# Designing a minibinder against RecR

The target is the bacterial recombination protein RecR.

Target sequence: MCVVEEPLDVIAIERTGVYKGLYHVLHGAISPVDGILPQDLRIRELIQRVQREPVQEVILATNPTLEGEATAEYIARQLRTHPVRLTRLARGLPMGGDLEYADEVTLSRALQGRSEWHQ

Starting binder sequence: GLREERAALRRELKAALLRGGFSSGKADRTVDLVFEAESALYPSEAEVLRNVRKAIEKLQRKLDQ

All structures and binding outcomes here are computational predictions, and none has been measured.

## Design 1: F22M and E38Y

Relative to the starting baseline, F22M and E38Y make the predicted interaction with the target much weaker. In the baseline, the binder's loop residue F22 lies against target I11, E14 and R15, while E38 in helix 2 hydrogen-bonds to target H27. The variant has no reliable bound model. Losing either the flat ring or the carboxylate could be responsible, and the pair does not tell us which.

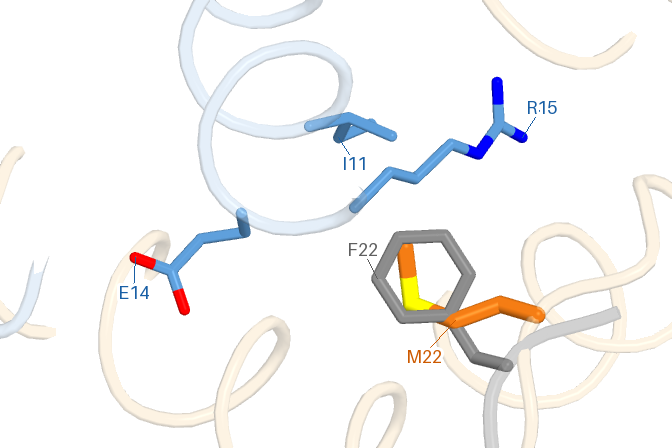
F22M near target I11, E14 and R15, with the old side chain gray, the new one orange and target residues blue. Only one of the repeated predictions is pictured each time, with dashes for its possible hydrogen bonds; a bond that most other predictions lack is treated as absent in the text.

## Design 2: V34F

With V34F, the binder is expected to hold the target far more loosely. V34, in helix 2, rests on V10 in a target helix. Phenylalanine is also hydrophobic but much larger, and no convincing complex emerges. The likely reading is that the space beside V10 cannot take a ring.

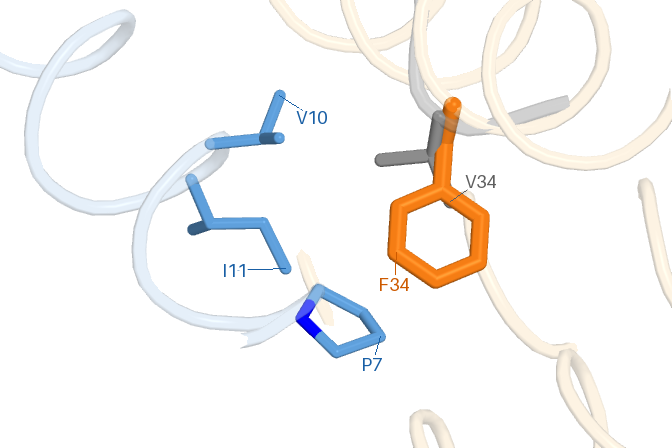
V34F beside target P7, V10 and I11.

## Design 3: E38G and Y42W

Against the baseline, E38G and Y42W are predicted to leave a far poorer binder. Glycine removes the side chain that hydrogen-bonds to target H27 and tends to destabilize helices. Tryptophan enlarges the loop residue that leans on target R42. Both are plausible liabilities, but the binder's placement becomes too uncertain to follow either.

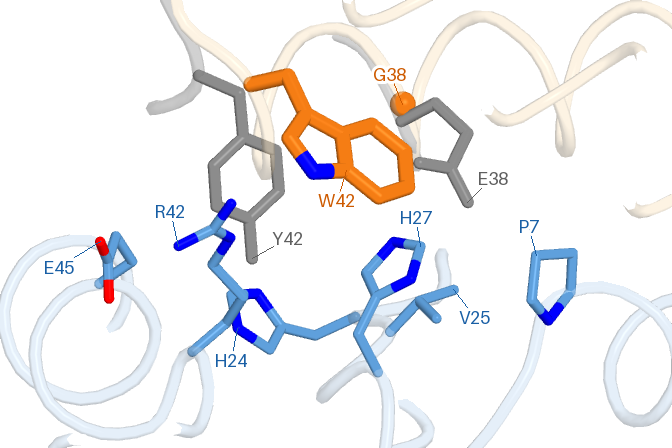
E38G and Y42W laid onto the baseline pose, near target H27, R42 and E45.

## Design 4: Y42R and A55R

In comparison to the baseline, the binder carrying Y42R and A55R shows a large loss of predicted affinity. The original Y42 touches target R42, so arginine here could set two positive charges together. A55, in helix 3, sits against target P7, where a long side chain may not fit. With no dependable pose, both explanations remain conjecture.

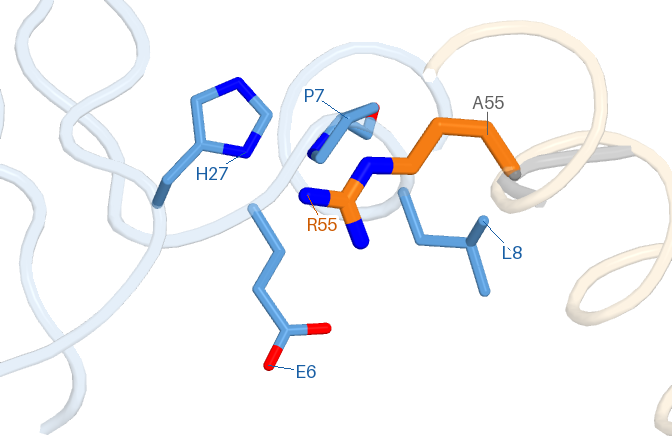
A55R laid onto the baseline pose, near target E6, P7 and L8.

## Design 5: L59V

Once L59V is introduced, the binder is predicted to become weaker. L59, in helix 3, only grazes target L8 and I11, yet shortening it leaves no trustworthy bound arrangement. So little contact hardly explains the result. Leucine may support the binder's own fold, and valine is less suited to a helix.

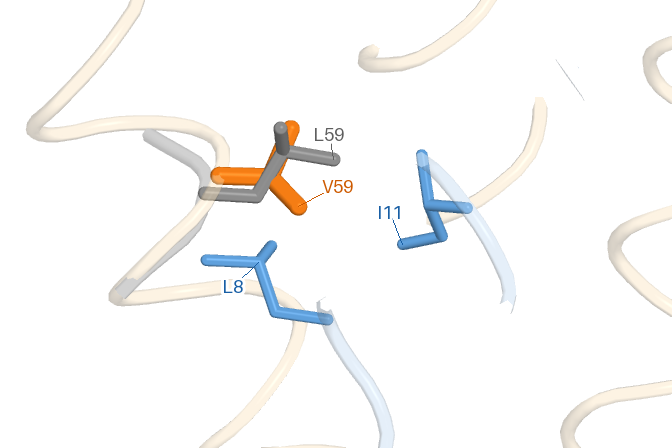
L59V near target L8 and I11.

## Design 6: K58F

Relative to the baseline, K58F greatly weakens the modelled interaction. K58, in helix 3, uses its charged tip for a salt bridge with target E6 and its carbon chain to cover target L8. Phenylalanine offers a nonpolar surface without the charge or flexibility, which may be why the complex is no longer modelled with confidence.

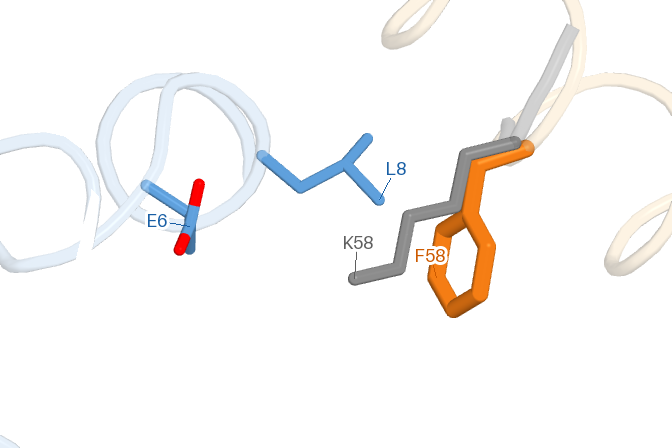
K58F beside target E6 and L8.

## Design 7: L17A and Y42M

The binder with L17A and Y42M is expected to bind much more loosely. L17 reaches from helix 1 to target I11, and alanine would probably fall short. Methionine removes the ring that meets target R42. No credible pose remains, and the loss cannot be divided between the substitutions.

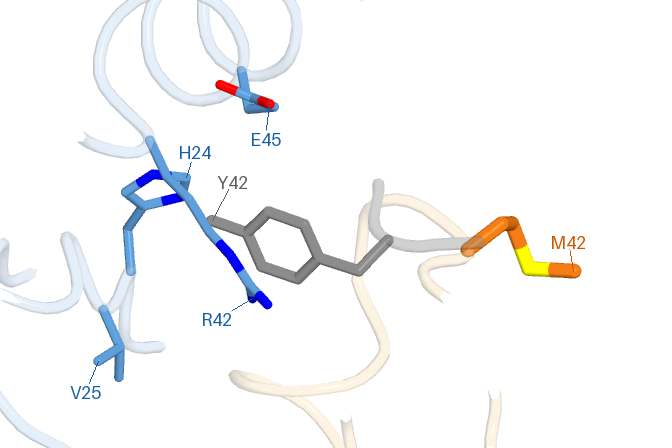
Y42M near target V25, R42 and E45.

## Design 8: T30N

Against the baseline, T30N gives a far poorer predicted binder. T30, in helix 2, nestles against target I11 and E14. Threonine is compact and carries a methyl group, whereas asparagine presents a polar amide. The variant has no well-defined placement, perhaps because that amide suits the nonpolar I11 poorly.

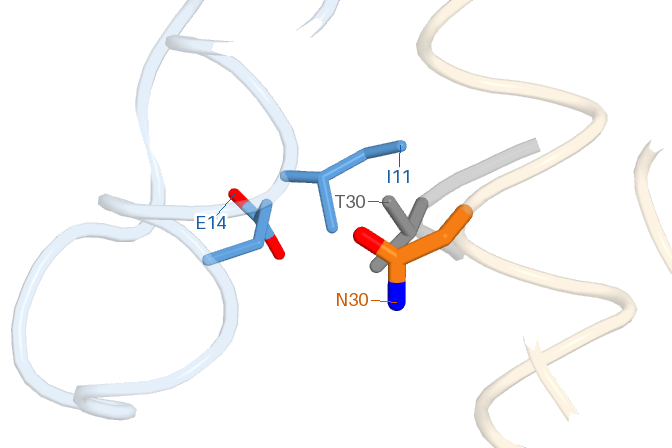
T30N beside target I11 and E14.

## Design 9: G20A and L41D

Compared with the baseline, the binder carrying G20A and L41D shows a gain in predicted affinity. Position 20, in helix 1, keeps its backbone hydrogen bond to target R15, and alanine may steady that helix. In helix 2, L41 lies on target E45 and R49. D41 instead forms a salt bridge with target R42, while still touching the like-charged E45.

Either substitution could supply the gain. Both are carried into the new baseline.

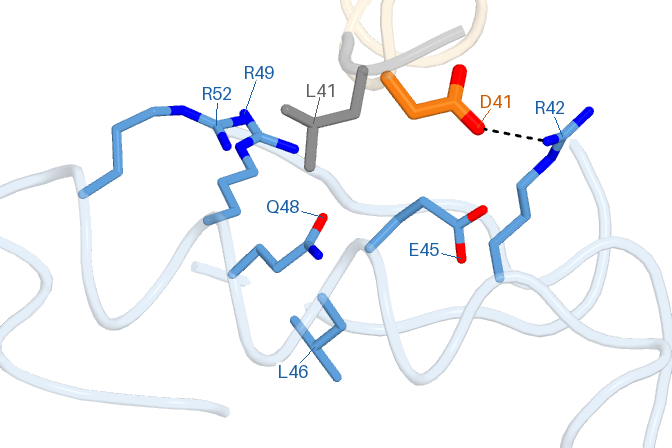
L41D among target R42, E45, R49 and R52.

## Design 10: Y42W

Once Y42W is introduced alone, the modelled binder becomes weaker. In this baseline, loop residue Y42 has no persistent contact with the target, and neither does W42. Binder E36 even picks up contact with target L22. The contacts do not account for the decline, and tyrosine stays.

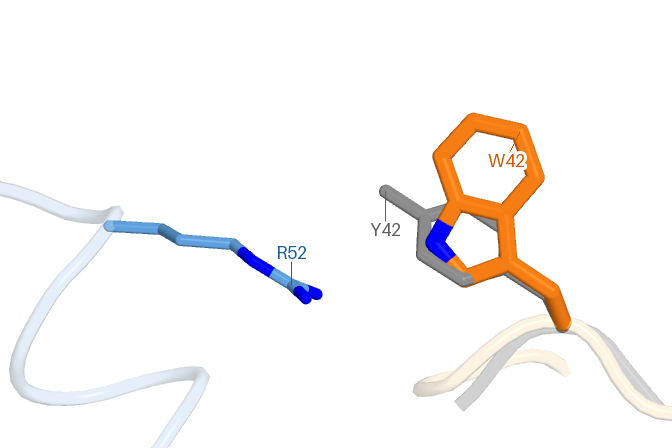
Y42W with target R52.

## Design 11: L59D

Relative to the baseline, L59D makes the predicted interaction far weaker. A charged group replaces the leucine at the fringe of target L8 and I11, and no reliable complex results. Since valine also loses ground here, leucine's length and nonpolar character may both matter, possibly for holding helix 3 in place.

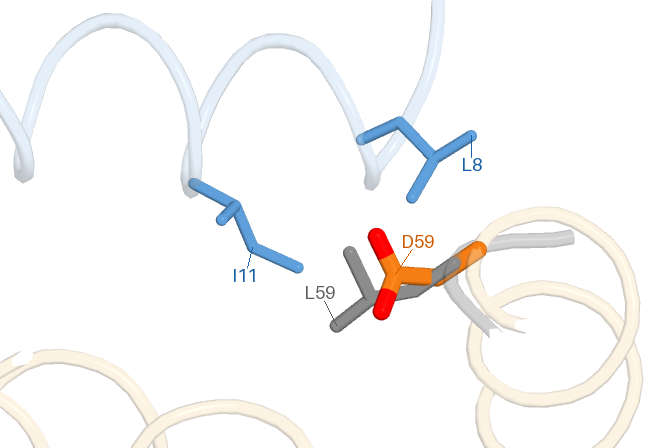
L59D near target L8 and I11.

## Design 12: L33A

With L33A, the binder is expected to grip the target more tightly. Despite its size, alanine keeps this helix 2 position in contact with target E14 and Y23. Binder K26 now also leans on target R15, and binder V34 reaches target I11. On the other side, binder F22 loses target E14, and binder R29 approaches the like-charged target K20.

Removing bulk may let helix 2 settle more comfortably on the target. L33A joins the baseline.

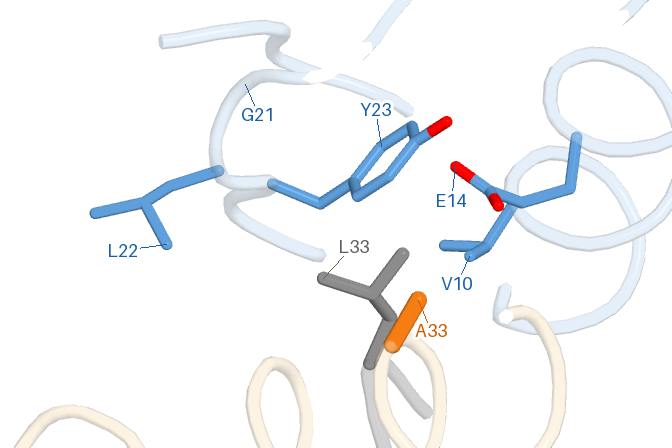
L33A near target E14, L22 and Y23.

## Design 13: N51F and K58R

Against the baseline, N51F and K58R are predicted to leave a poorer binder. Both lie in helix 3. F51 touches target H27 as asparagine does. R58 keeps the contact with target L8 and adds a salt bridge to target E6 that K58 lacks in this baseline. These contacts leave the loss unexplained, and they show that an added salt bridge does not guarantee a better design.

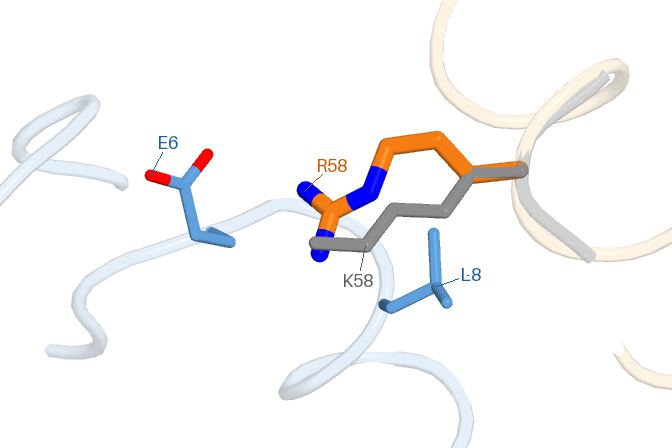
K58R beside target E6 and L8.

## Design 14: D41I

In comparison to the baseline, the binder carrying D41I gains predicted affinity. By this stage, D41 touches target E45 and has its salt bridge with target R52. Isoleucine gives up that bridge and fits against target V25, R42 and E45. Binder Y42 gains contact with target H27, while binder V34 loses target I11.

A branched hydrocarbon plausibly suits V25 and the carbon portions of the charged side chains, and it removes a negative charge from beside E45. I41 enters the baseline, alongside A20 and A33.

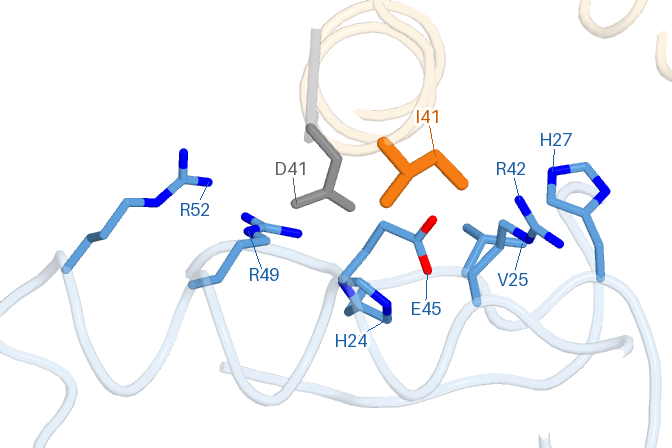
D41I among target V25, R42, E45 and R52.

## Design 15: A40E and I41Y

Once A40E and I41Y are introduced, the predicted binding becomes weaker. A40, in helix 2, touches target R49. E40 adds a salt bridge there but also comes near the negative target E53. Y41 keeps target E45 and trades V25 and R42 for R49 and R52. Binder Y42 loses target H27 and R42, although binder E47 gains a salt bridge to R42.

Repulsion or lost packing may outweigh the new charge pairs, but neither substitution is isolated.

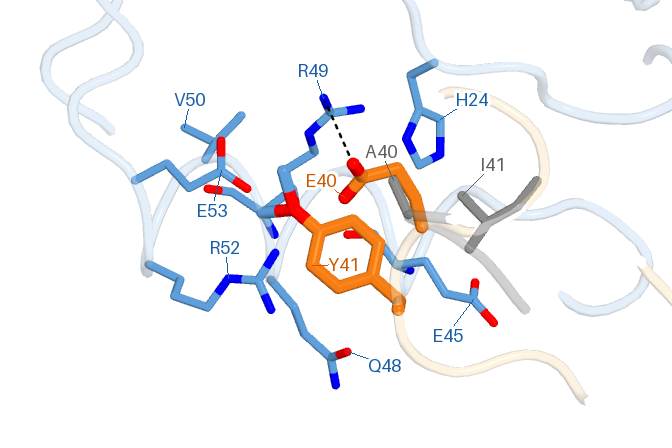
A40E and I41Y near target E45, R49, R52 and E53.

## Design 16: A37L

Relative to the baseline, A37L makes the computed interaction much weaker. A37, in helix 2, sits against Y23 on a target strand. With leucine, the binder finds no convincing position on the target. Alanine probably marks a close approach with little spare room.

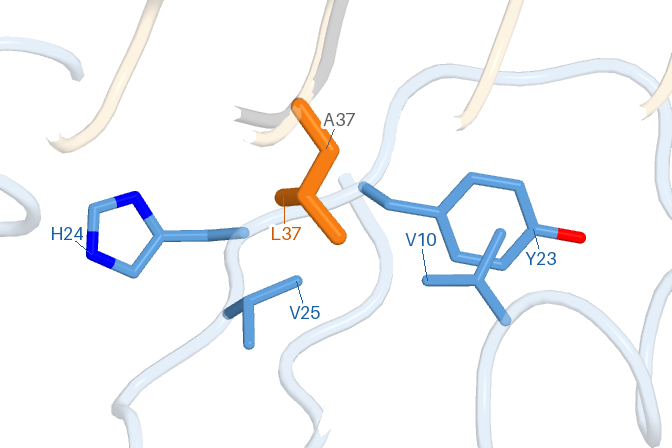
A37L laid onto the baseline pose, near target V10, Y23 and V25.

## Design 17: T30Y

With T30Y, the binder is expected to bind far more loosely. Y30 keeps threonine's contacts with target I11 and E14 and extends to R15. Binder V34, I41 and L59 also gain contacts, with target I11, H24 and L8 respectively. However, binder A20 and K26 lose their hydrogen bonds to target R15, and binder F22 leaves I11.

The ring appears to displace its neighbours. Taken with T30N, this suggests a site that needs a compact, partly nonpolar side chain.

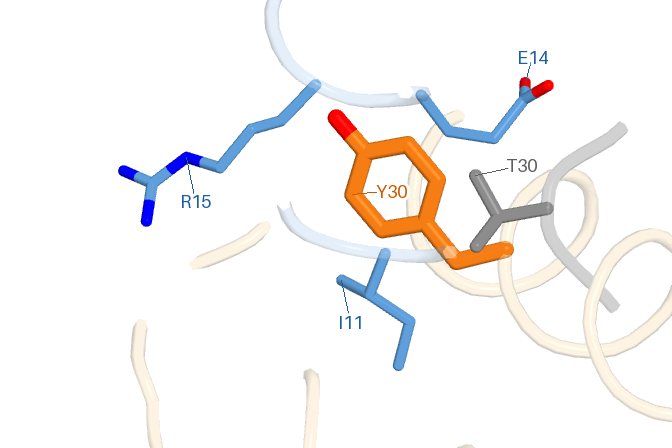
T30Y beside target I11, E14 and R15.

## Design 18: A37F

Against the baseline, A37F leaves a much poorer predicted binder. Where alanine touches only target Y23, phenylalanine also reaches P7, V10 and V25. Its neighbours give way: binder A33 loses target E14, V34 loses V10, and I41 loses V25, although L59 gains target L8. As with leucine, the added bulk probably keeps helix 2 from seating properly.

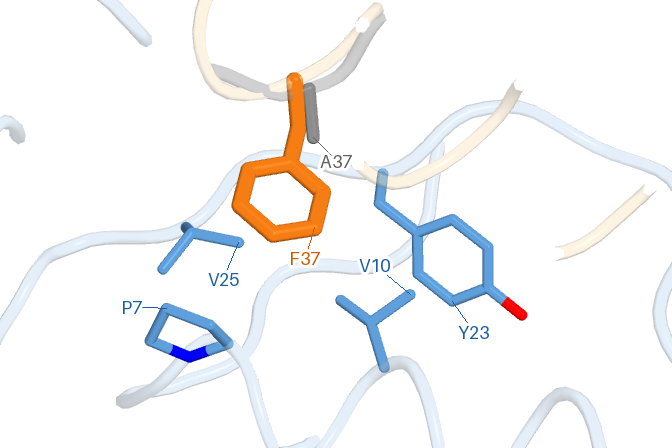
A37F among target P7, V10, Y23 and V25.

## What RecR wants from a binder

The best binder overall is design 14, which differs from the start by G20A, L33A and L41I. It has a confidently modelled interface and is predicted to bind far better than the starting sequence.

Final binder sequence: GLREERAALRRELKAALLRAGFSSGKADRTVDAVFEAESAIYPSEAEVLRNVRKAIEKLQRKLDQ

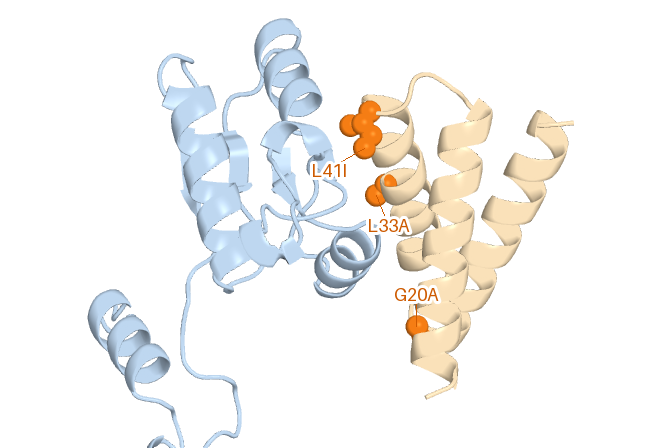
The final complex, with the target pale blue, the binder pale orange and the side chains changed from the start as orange spheres.

The predictions favor a close-fitting helix 2 with small side chains facing the target. Binder T30 meets target I11 and E14, V34 meets V10, and A33 and A37 meet Y23. Further along, isoleucine is preferred to aspartate at binder position 41, where it covers target V25, R42 and E45.

Around this core, the favored design keeps hydrophobic L17 and F22 on target I11. Binder A20 and K26 hydrogen-bond to target R15, binder R29 pairs with target E14, and binder E38 hydrogen-bonds to target H27. These contacts persist from the starting design, though none of these positions is tested alone. The predictions also prefer tyrosine to tryptophan at binder position 42, lysine to phenylalanine at 58, beside target L8, and leucine to valine or aspartate at 59.

Above all, the predictions argue against bulk at binder positions 30, 34 and 37, and against a polar amide at 30. On this target, extra contacts or salt bridges do not by themselves signal better predicted binding, especially when they come at the cost of neighbouring interactions.